# Reshaping a minibinder against orotate phosphoribosyltransferase

Let's begin with the surface our binder covers. It lies on orotate phosphoribosyltransferase from Eubacteriales and consists mostly of strands and loops near the end of the chain, where hydrophobic side chains sit among backbone groups and scattered charges. A 66-residue minibinder meets it with two helices.

Here is the target: MKEEMLTIPLERNPSISVNMIPGHYATSHLHRTHYLAVNHLKTSALLAREVARELASPYLSMFPVDTIVCMEETEVIGAYLAAELLKPGLSAKNVGRDIKVVTPILNINKKLTFQTDTLKQINNRNIILLLSSVTGGSTLRAALEALSYYRGKLQGISALFTAYPDRQEQKINSLFTSENLPGYKLYTPAQCPLCKAGQKIDAIIIRDGYMEANY

And here is the starting binder: NEERINLYNWLKQLIGILPGNIKKLYNGQKKGDMSKEEIEQLIEQIADVADRIIDVLEEIEEMDKN

This is the structural model for those sequences.
């Protein structure tokens, strides 16, 4: 019998955790052995603040930061991250500054863009890109294309979770990776052993939610 | 050849989940068991499954060219 849920704490701050639910799950390009539940980190003020403190580490005192671009509903974490980076005594470059938190939108062609009002917070600005999860990297690539198009100056990429960070083209500052998650595996549909074994899909993962298979 | 079989099995599962979810949408609308927001979300999810079906078909076609 499979355990319905495993809770995995962050080693350096165990108040932060993620939940793993075993099964057969599909994202847009990959099949997974587990659903990784992180939504509680994005919706709890206390947890989002702790997450932001942990995410701030690579950016302390070395970088001017103008804008945090939040993907995948990470705005609450992004706001606390901005507040953390603005704390007095962290960097002389932050004295008298503000940090904007913005979210891209999708146009009708499913391309990432920004509202006209927010483009001035991207163009020629020092940007941290914040994501929830990086697995196959399609969301990350779309975000990088949008930032490049609008001439944003990327200073760093942070995520709650990154699968196989050594396979990503960009360095990603992650709280969790697949190395922290016992038994977590990703496969292409063509090579998925769960499909080969005839194991039915439990859910399809769409924009941080999921759709039960409902056969 | 094994990868092609896996892709066909995946395609069958994508197609196979559509009737149950379309019935869920119809019944939820008819009975009023679902909010407008839930109905809209389910419609978008069904559309995304259709997009994935197309993507898998294109991947199989690409394999067949080689």
């Amino acid at each position: 019998m499979k355990e319905e849920m495993l809770t995995i704490p962050l080693e350096r701050n165990p108040s932060i955790s993620v939940n793993m639910i075993p099964g057969h799950y599909a994202t847009s390009h990959l099949h997974r052995t587990h659903y990784l539940a992180v939504n509680h980190l994005k919706t709890s003020a206390l947890l989002a603040r702790e997450v932001a403190r942990e995410l701030a580490s690579p950016y302390l005192s070395m970088f001017p930061v103008d804008t945090i671009v939040c993907m995948e509903e990470t705005e609450v974490i992004g706001a606390y991250l901005a507040a953390e980076l603005l704390k007095p005594g962290l960097s002389a470059k932050n004295v008298g500054r503000d940090i904007k938190v913005v979210t891209p939108i999708l146009n009708i062609n499913k391309k990432l863009t920004f509202q006209t009002d927010t483009l001035k917070q991207i163009n020629n600005r020092n940007i941290i890109l914040l994501l929830s999860s990086v697995t196959g990297g399609s969301t990350l690539r779309a975000a990088l294309e949008a930032l490049s198009y609008y001439r944003g100056k990327l200073q760093g990429i942070s995520a709650l979770f990154t699968a196989y960070p050594d396979r990503q083209e960009q360095k990603i500052n992650s709280l969790f990776t697949s190395e922290n998650l016992p038994g977590y595996k990703l496969y292409t549909p063509a090579q998925c052993p769960l499909c080969k074994a005839g194991q039915k899909i439990d859910a399809i993962i769409i924009r941080d939610g999921y759709m039960e298979a409902n056969y | 050849n094994e990868e092609r079989i896996n892709l066909y099995n995946w395609l069958k599962q994508l197609i196979g989940i559509l009737p149950g979810n379309i019935k869920k949408l119809y019944n939820g609308q008819k009975k009023g068991d679902m909010s407008k927001e839930e109905i809209e979300q389910l419609i978008e999810q069904i559309a995304d499954v259709a997009d994935r079906i197309i993507d898998v078909l294109e991947e199989i076609e690409e394999m067949d060219k080689n």

All structures and changes in binding here come from computation, not experiment. We make each mutant from the running best and compare the two. Mutations are always in the binder.

## Arginine 52 to tryptophan

We start in the second helix, where Arg52 hydrogen-bonds to the target backbone at Thr27 and Ile205. Tryptophan is strongly favored by the calculation. Its ring rests against target Thr27, Ser28, Ile204 and Ile206, probably burying enough surface to outweigh the lost bonds. This mutant becomes the running best.

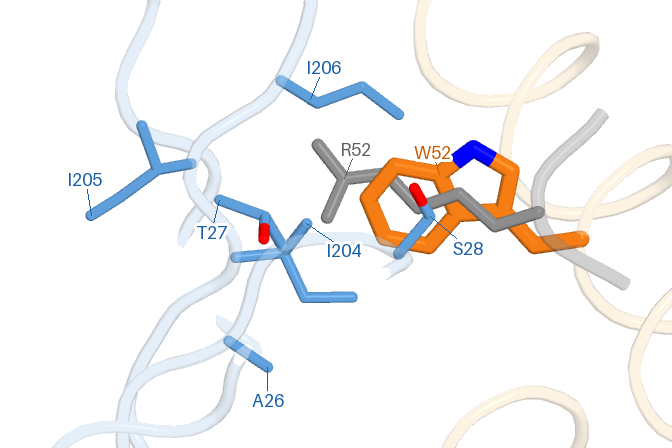
Arginine 52 (gray) to tryptophan (orange), with target residues including Thr27, Ser28, Ile204 and Ile206 in blue. Dashes in these pictures mark polar contacts in a single prediction; a bond that most other predictions lack is treated as absent in the text.

## Glutamine 13 to tyrosine, glutamine 41 to glutamate

Gln13, in the first helix, touches target Lys200 and hydrogen-bonds to Ile201 and Tyr215; Gln41, in the second, grazes target Arg207. The pair comes out behind in the prediction. Glu41 gains a salt bridge to Arg207, while Tyr13 lies against target Ile201, Ile204 and Ala213. The ring may be too bulky, though either mutation could be responsible.

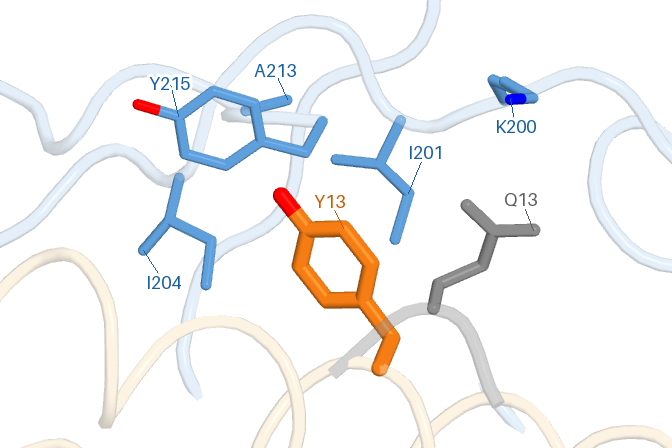
Glutamine 13 to tyrosine, near target Ile201, Ile204 and Tyr215.

## Aspartate 48 to proline

Asp48, in the second helix, contacts target Ile206 and pairs with Arg207. Proline is predicted to destabilize the complex. It makes no lasting contact, and binder Asn21 loses its bonds to the target backbone, perhaps because proline distorts the helix.

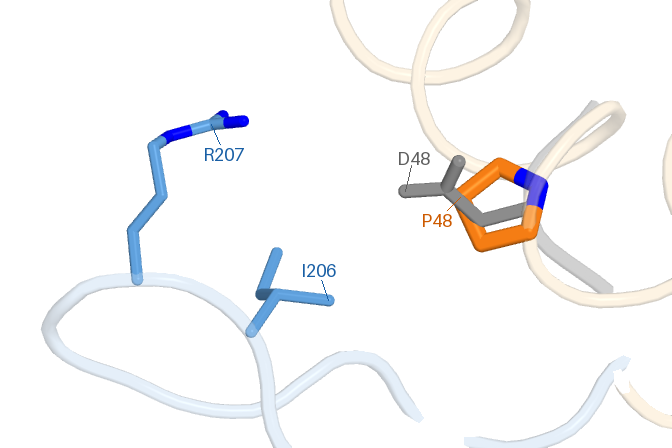
Aspartate 48 to proline, beside target Ile206 and Arg207.

## Glutamate 3 to serine, glutamine 45 to histidine

Early in the first helix, Glu3 touches target Ala190 and hydrogen-bonds to Gln191. In the second, Gln45 meets target Met211 and bonds to Ile206's backbone. The calculation disfavors this mutant. Ser3 keeps its bond, but His45 leaves Ile206 for target Ile204, a possible cause that the pairing cannot isolate.

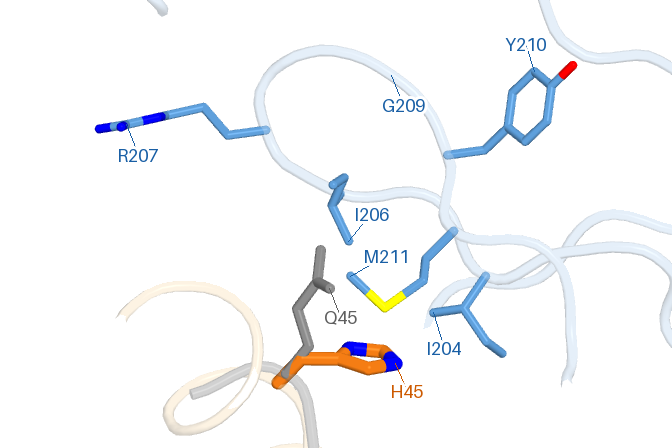
Glutamine 45 to histidine, near target Ile204, Ile206 and Met211.

## Glutamate 2 to aspartate, asparagine 6 to isoleucine

Glu2 forms a salt bridge with target Lys196, and Asn6 hydrogen-bonds to the target backbone at Ala190. The mutant scores about level with the running best. Asp2 keeps the bridge, and Ile6 lies against target Ala190, Cys195 and Lys196, which may offset the missing bond.

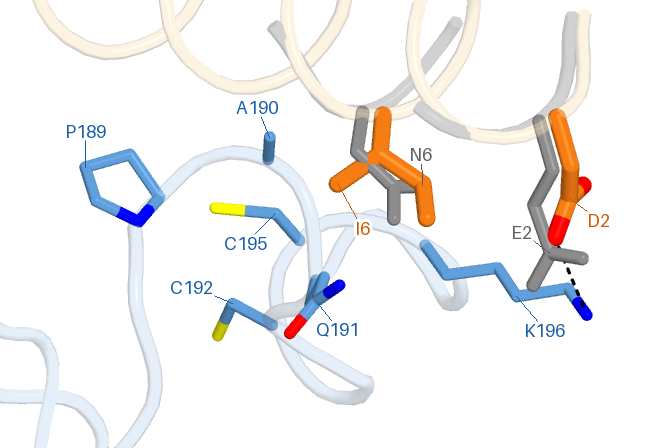
Glutamate 2 to aspartate and asparagine 6 to isoleucine, near target Ala190 and Lys196.

## Glutamate 3 to leucine

Now we change only Glu3, with its contacts to target Ala190 and Gln191. Leucine scores below the running best. It still reaches Ala190 but cannot hydrogen-bond to Gln191, suggesting that this polar contact helps.

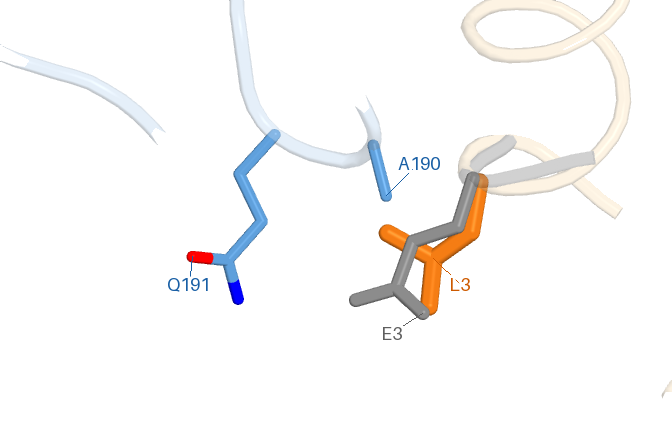
Glutamate 3 to leucine, beside target Ala190 and Gln191.

## Glutamate 2 to proline, glutamate 3 to asparagine

These glutamates engage target Lys196 and Gln191, respectively. Replacing both is disfavored by the calculation. Pro2 only brushes target Ala190, and Asn3 rests against it. The salt bridge and hydrogen bond both vanish, and either loss could matter.

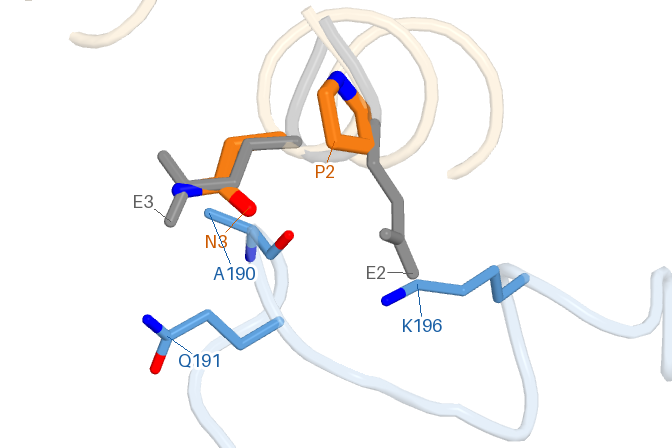
Glutamate 2 to proline and glutamate 3 to asparagine, near target Ala190, Gln191 and Lys196.

## Leucine 42 to phenylalanine

From the second helix, Leu42 scarcely reaches target Met211. Phenylalanine leaves the prediction essentially unchanged. The ring settles against Met211 while binder Val49 loses its contact there, so we may simply be trading one for another.

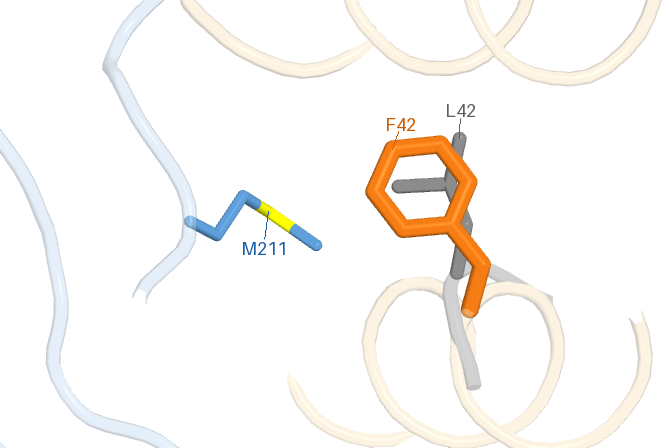
Leucine 42 to phenylalanine, beside target Met211.

## Glutamine 41 to methionine

Gln41 skims target Arg207 and Gly209. The calculation has no real preference for methionine. It lies against target Arg207 and Met211, but binder Asn21 loses its bonds to the target backbone, possibly canceling the gain.

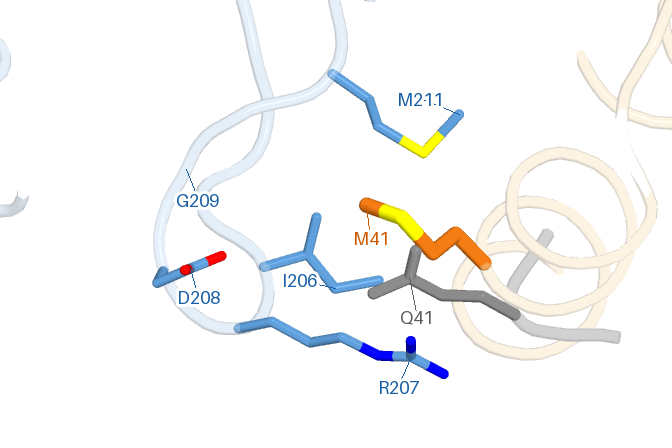
Glutamine 41 to methionine, near target Arg207, Gly209 and Met211.

## Glycine 20 to serine

Late in the first helix, Gly20 makes glancing contact with target Asn214. Serine comes out behind in the prediction. It reaches target Tyr215, but binder Asn21 lets go of the target backbone at Glu212 and Ala213. Even this small side chain may disturb its neighbor.

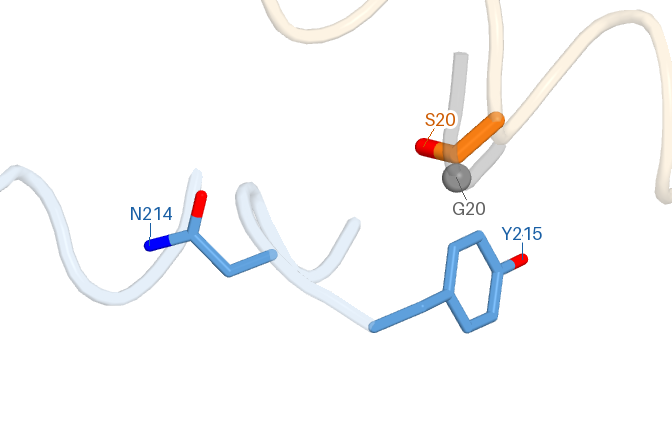
Glycine 20 to serine, beside target Asn214 and Tyr215.

## Glutamate 3 to leucine, tryptophan 10 to methionine

Glu3 bonds to target Gln191, while Trp10, along the same helix, sits among target Ala26, His31, Pro189, Ile201 and Ile204. This mutant scores far below the running best. It cannot be placed reliably on the target, so its contacts are unknown. Since Leu3 alone costs less, losing the large ring probably explains the extra damage.

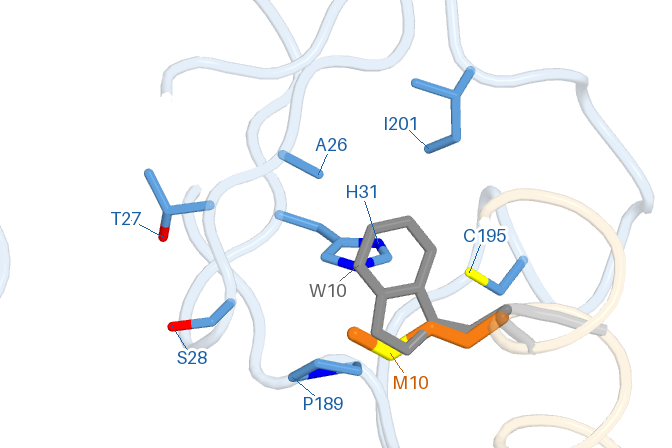
Tryptophan 10 to methionine, overlaid on the earlier design's pose, near target Ala26, His31, Pro189 and Ile201.

## Isoleucine 17 to leucine

Ile17, in the first helix, lies against target Ile204, Ala213 and Tyr215. Its isomer is predicted to destabilize the complex. Leucine keeps the same partners, so its own contacts offer no explanation, although binder Asn21 loses its bond to Ala213.

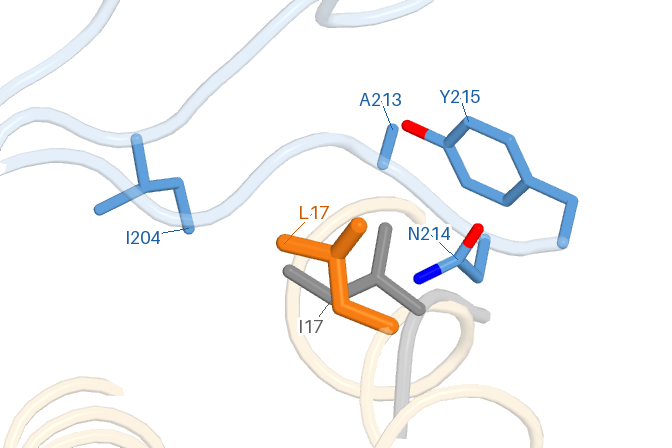
Isoleucine 17 to leucine, among target Ile204, Ala213 and Tyr215.

## Glutamate 44 to aspartate

Glu44, in the second helix, forms a salt bridge with target Arg207. The shorter acid comes out roughly even in the prediction. It touches Arg207 without the bridge, which suggests that the bridge contributes little.

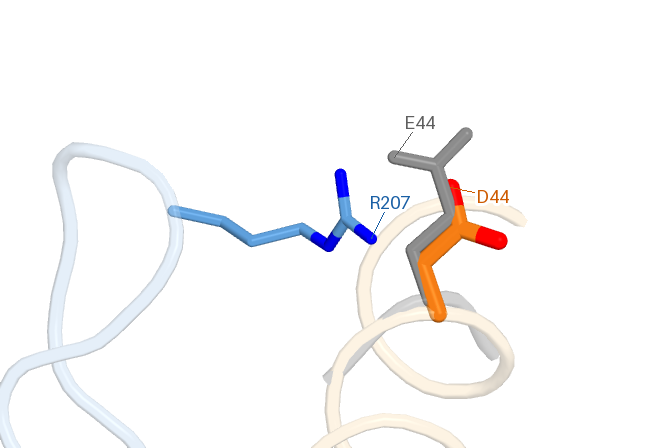
Glutamate 44 to aspartate, beside target Arg207.

## Glutamate 44 to tryptophan, glutamine 45 to tyrosine

Here we change both Glu44, the partner of target Arg207, and Gln45, which bonds to target Ile206. The aromatic pair is disfavored by the calculation. Trp44 finds no stable partner, and Tyr45 covers target Ile204, Ile206 and Met211 without the backbone bond. His45 also lacks that bond, hinting at its value, but neither mutation is tested alone.

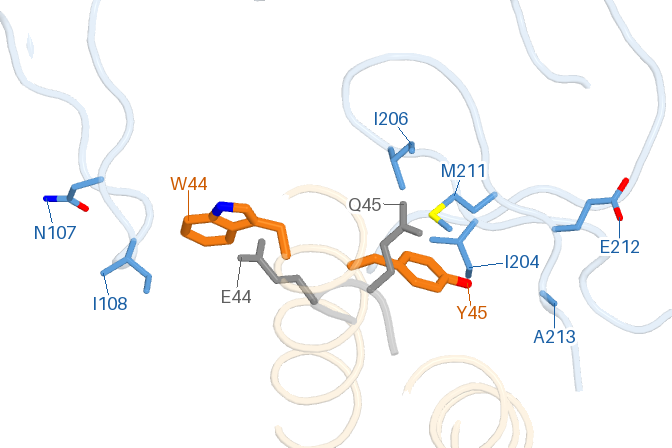
Glutamate 44 to tryptophan and glutamine 45 to tyrosine, with target Ile204, Ile206 and Met211.

## Asparagine 21 to aspartate

Asn21, in the first helix, touches target Met211 and hydrogen-bonds to Asn214 and the backbone of Glu212 and Ala213. Aspartate scores below the running best. Only the Asn214 bond survives, probably because a carboxylate cannot donate hydrogen bonds as an amide does.

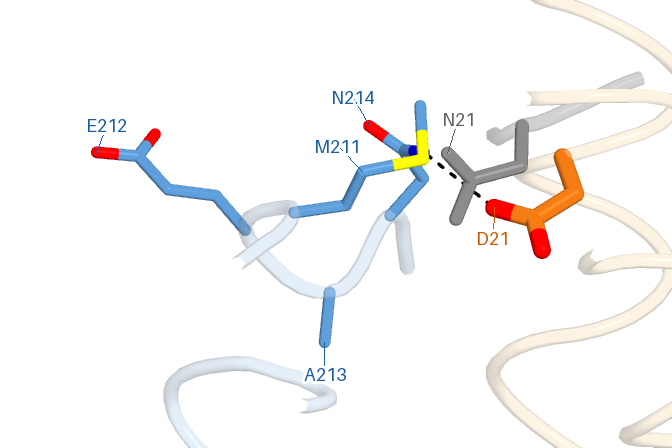
Asparagine 21 to aspartate, along target Met211 through Asn214.

## Asparagine 6 to alanine

Back in the first helix's early turns, Asn6 touches target Lys196 and bonds to Ala190. Alanine is neither favored nor disfavored by the calculation. It merely rests on Ala190, so, as with isoleucine, the bond seems dispensable.

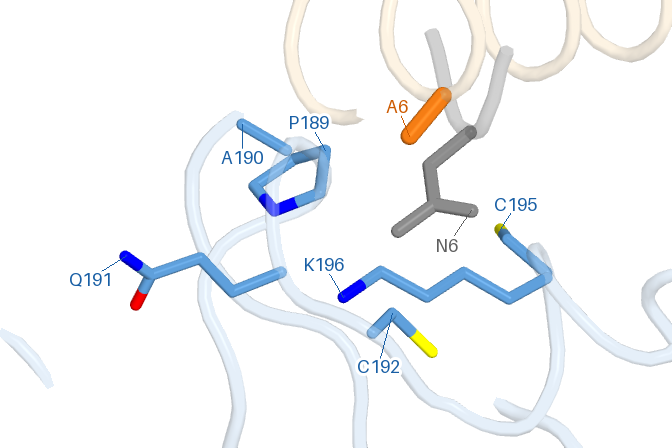
Asparagine 6 to alanine, near target Ala190 and Lys196.

## Glutamine 13 to leucine

We return to Gln13 and its hydrogen bonds to target Ile201 and Tyr215. Leucine is predicted to stabilize the complex. It nestles against target Ile201 and Ile204, a patch that apparently suits a compact hydrophobic group. Elsewhere, binder Trp10 gains target Thr27 and Ser28, and binder Lys24 pairs with target Glu212, while the first helix's early turns lose contacts. Leu13 joins Trp52 in the running best.

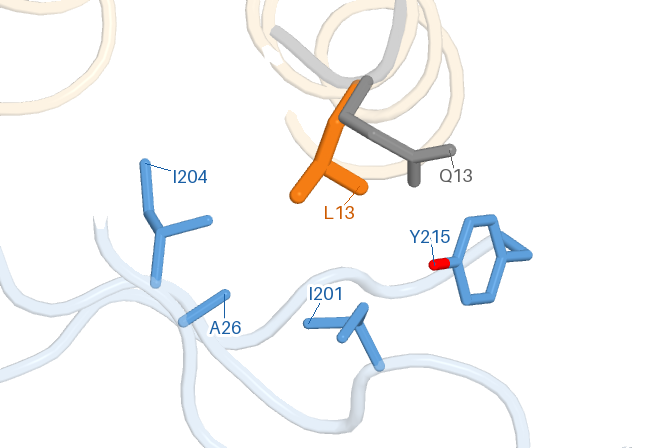
Glutamine 13 to leucine, with the old binder overlaid on the new pose, near target Ile201, Ile204 and Tyr215.

## Glycine 16 to alanine, aspartate 48 to isoleucine

Gly16, in the first helix, has no consistent partner; Asp48 touches target Ile206 and forms a salt bridge with Arg207. This mutant comes out ahead in the prediction. Ala16 brushes target Tyr215, and Ile48 lies against Ile206 and Arg207. Alanine may steady the helix and isoleucine may bury more surface, but we cannot divide the credit. Both enter the running best.

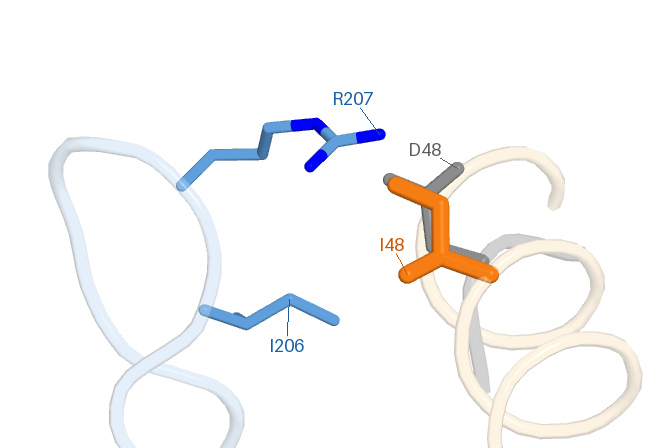
Aspartate 48 to isoleucine, beside target Ile206 and Arg207.

## What this target wants

The best design overall carries Leu13, Ala16, Ile48 and Trp52, and its predicted binding is far better than the starting binder's.

Here is its sequence: NEERINLYNWLKLLIAILPGNIKKLYNGQKKGDMSKEEIEQLIEQIAIVADWIIDVLEEIEEMDKN

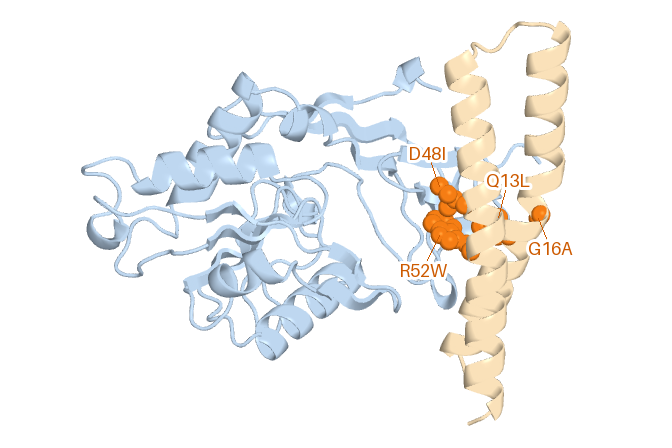
The final complex, with the target pale blue, the binder pale orange and the mutated side chains as orange spheres.

The predictions favor a hydrophobic center: large rings at binder positions 10 and 52, leucine at 13, isoleucine at 17 and valine at 49. Together these cover target Ala26 through Ser28, Ile201, Ile204, Ile206 and Met211. Binder Ile48 and Ala16 are favored as a pair.

Around that center, they favor amides that hydrogen-bond to the target backbone, at binder Asn21 and, less certainly, Gln45. Binder Lys24 and Asp55 form modelled salt bridges with target Glu212 and Lys110, though their worth is untested.

They argue against proline at binder position 48, aspartate at 21, serine at 20, leucine at 3 or 17 and, most of all it seems, losing Trp10. Extra contacts at positions 41 and 42 bring no predicted gain. What the predictions reward is covering the hydrophobic patch while keeping the nearby bonds to the target backbone.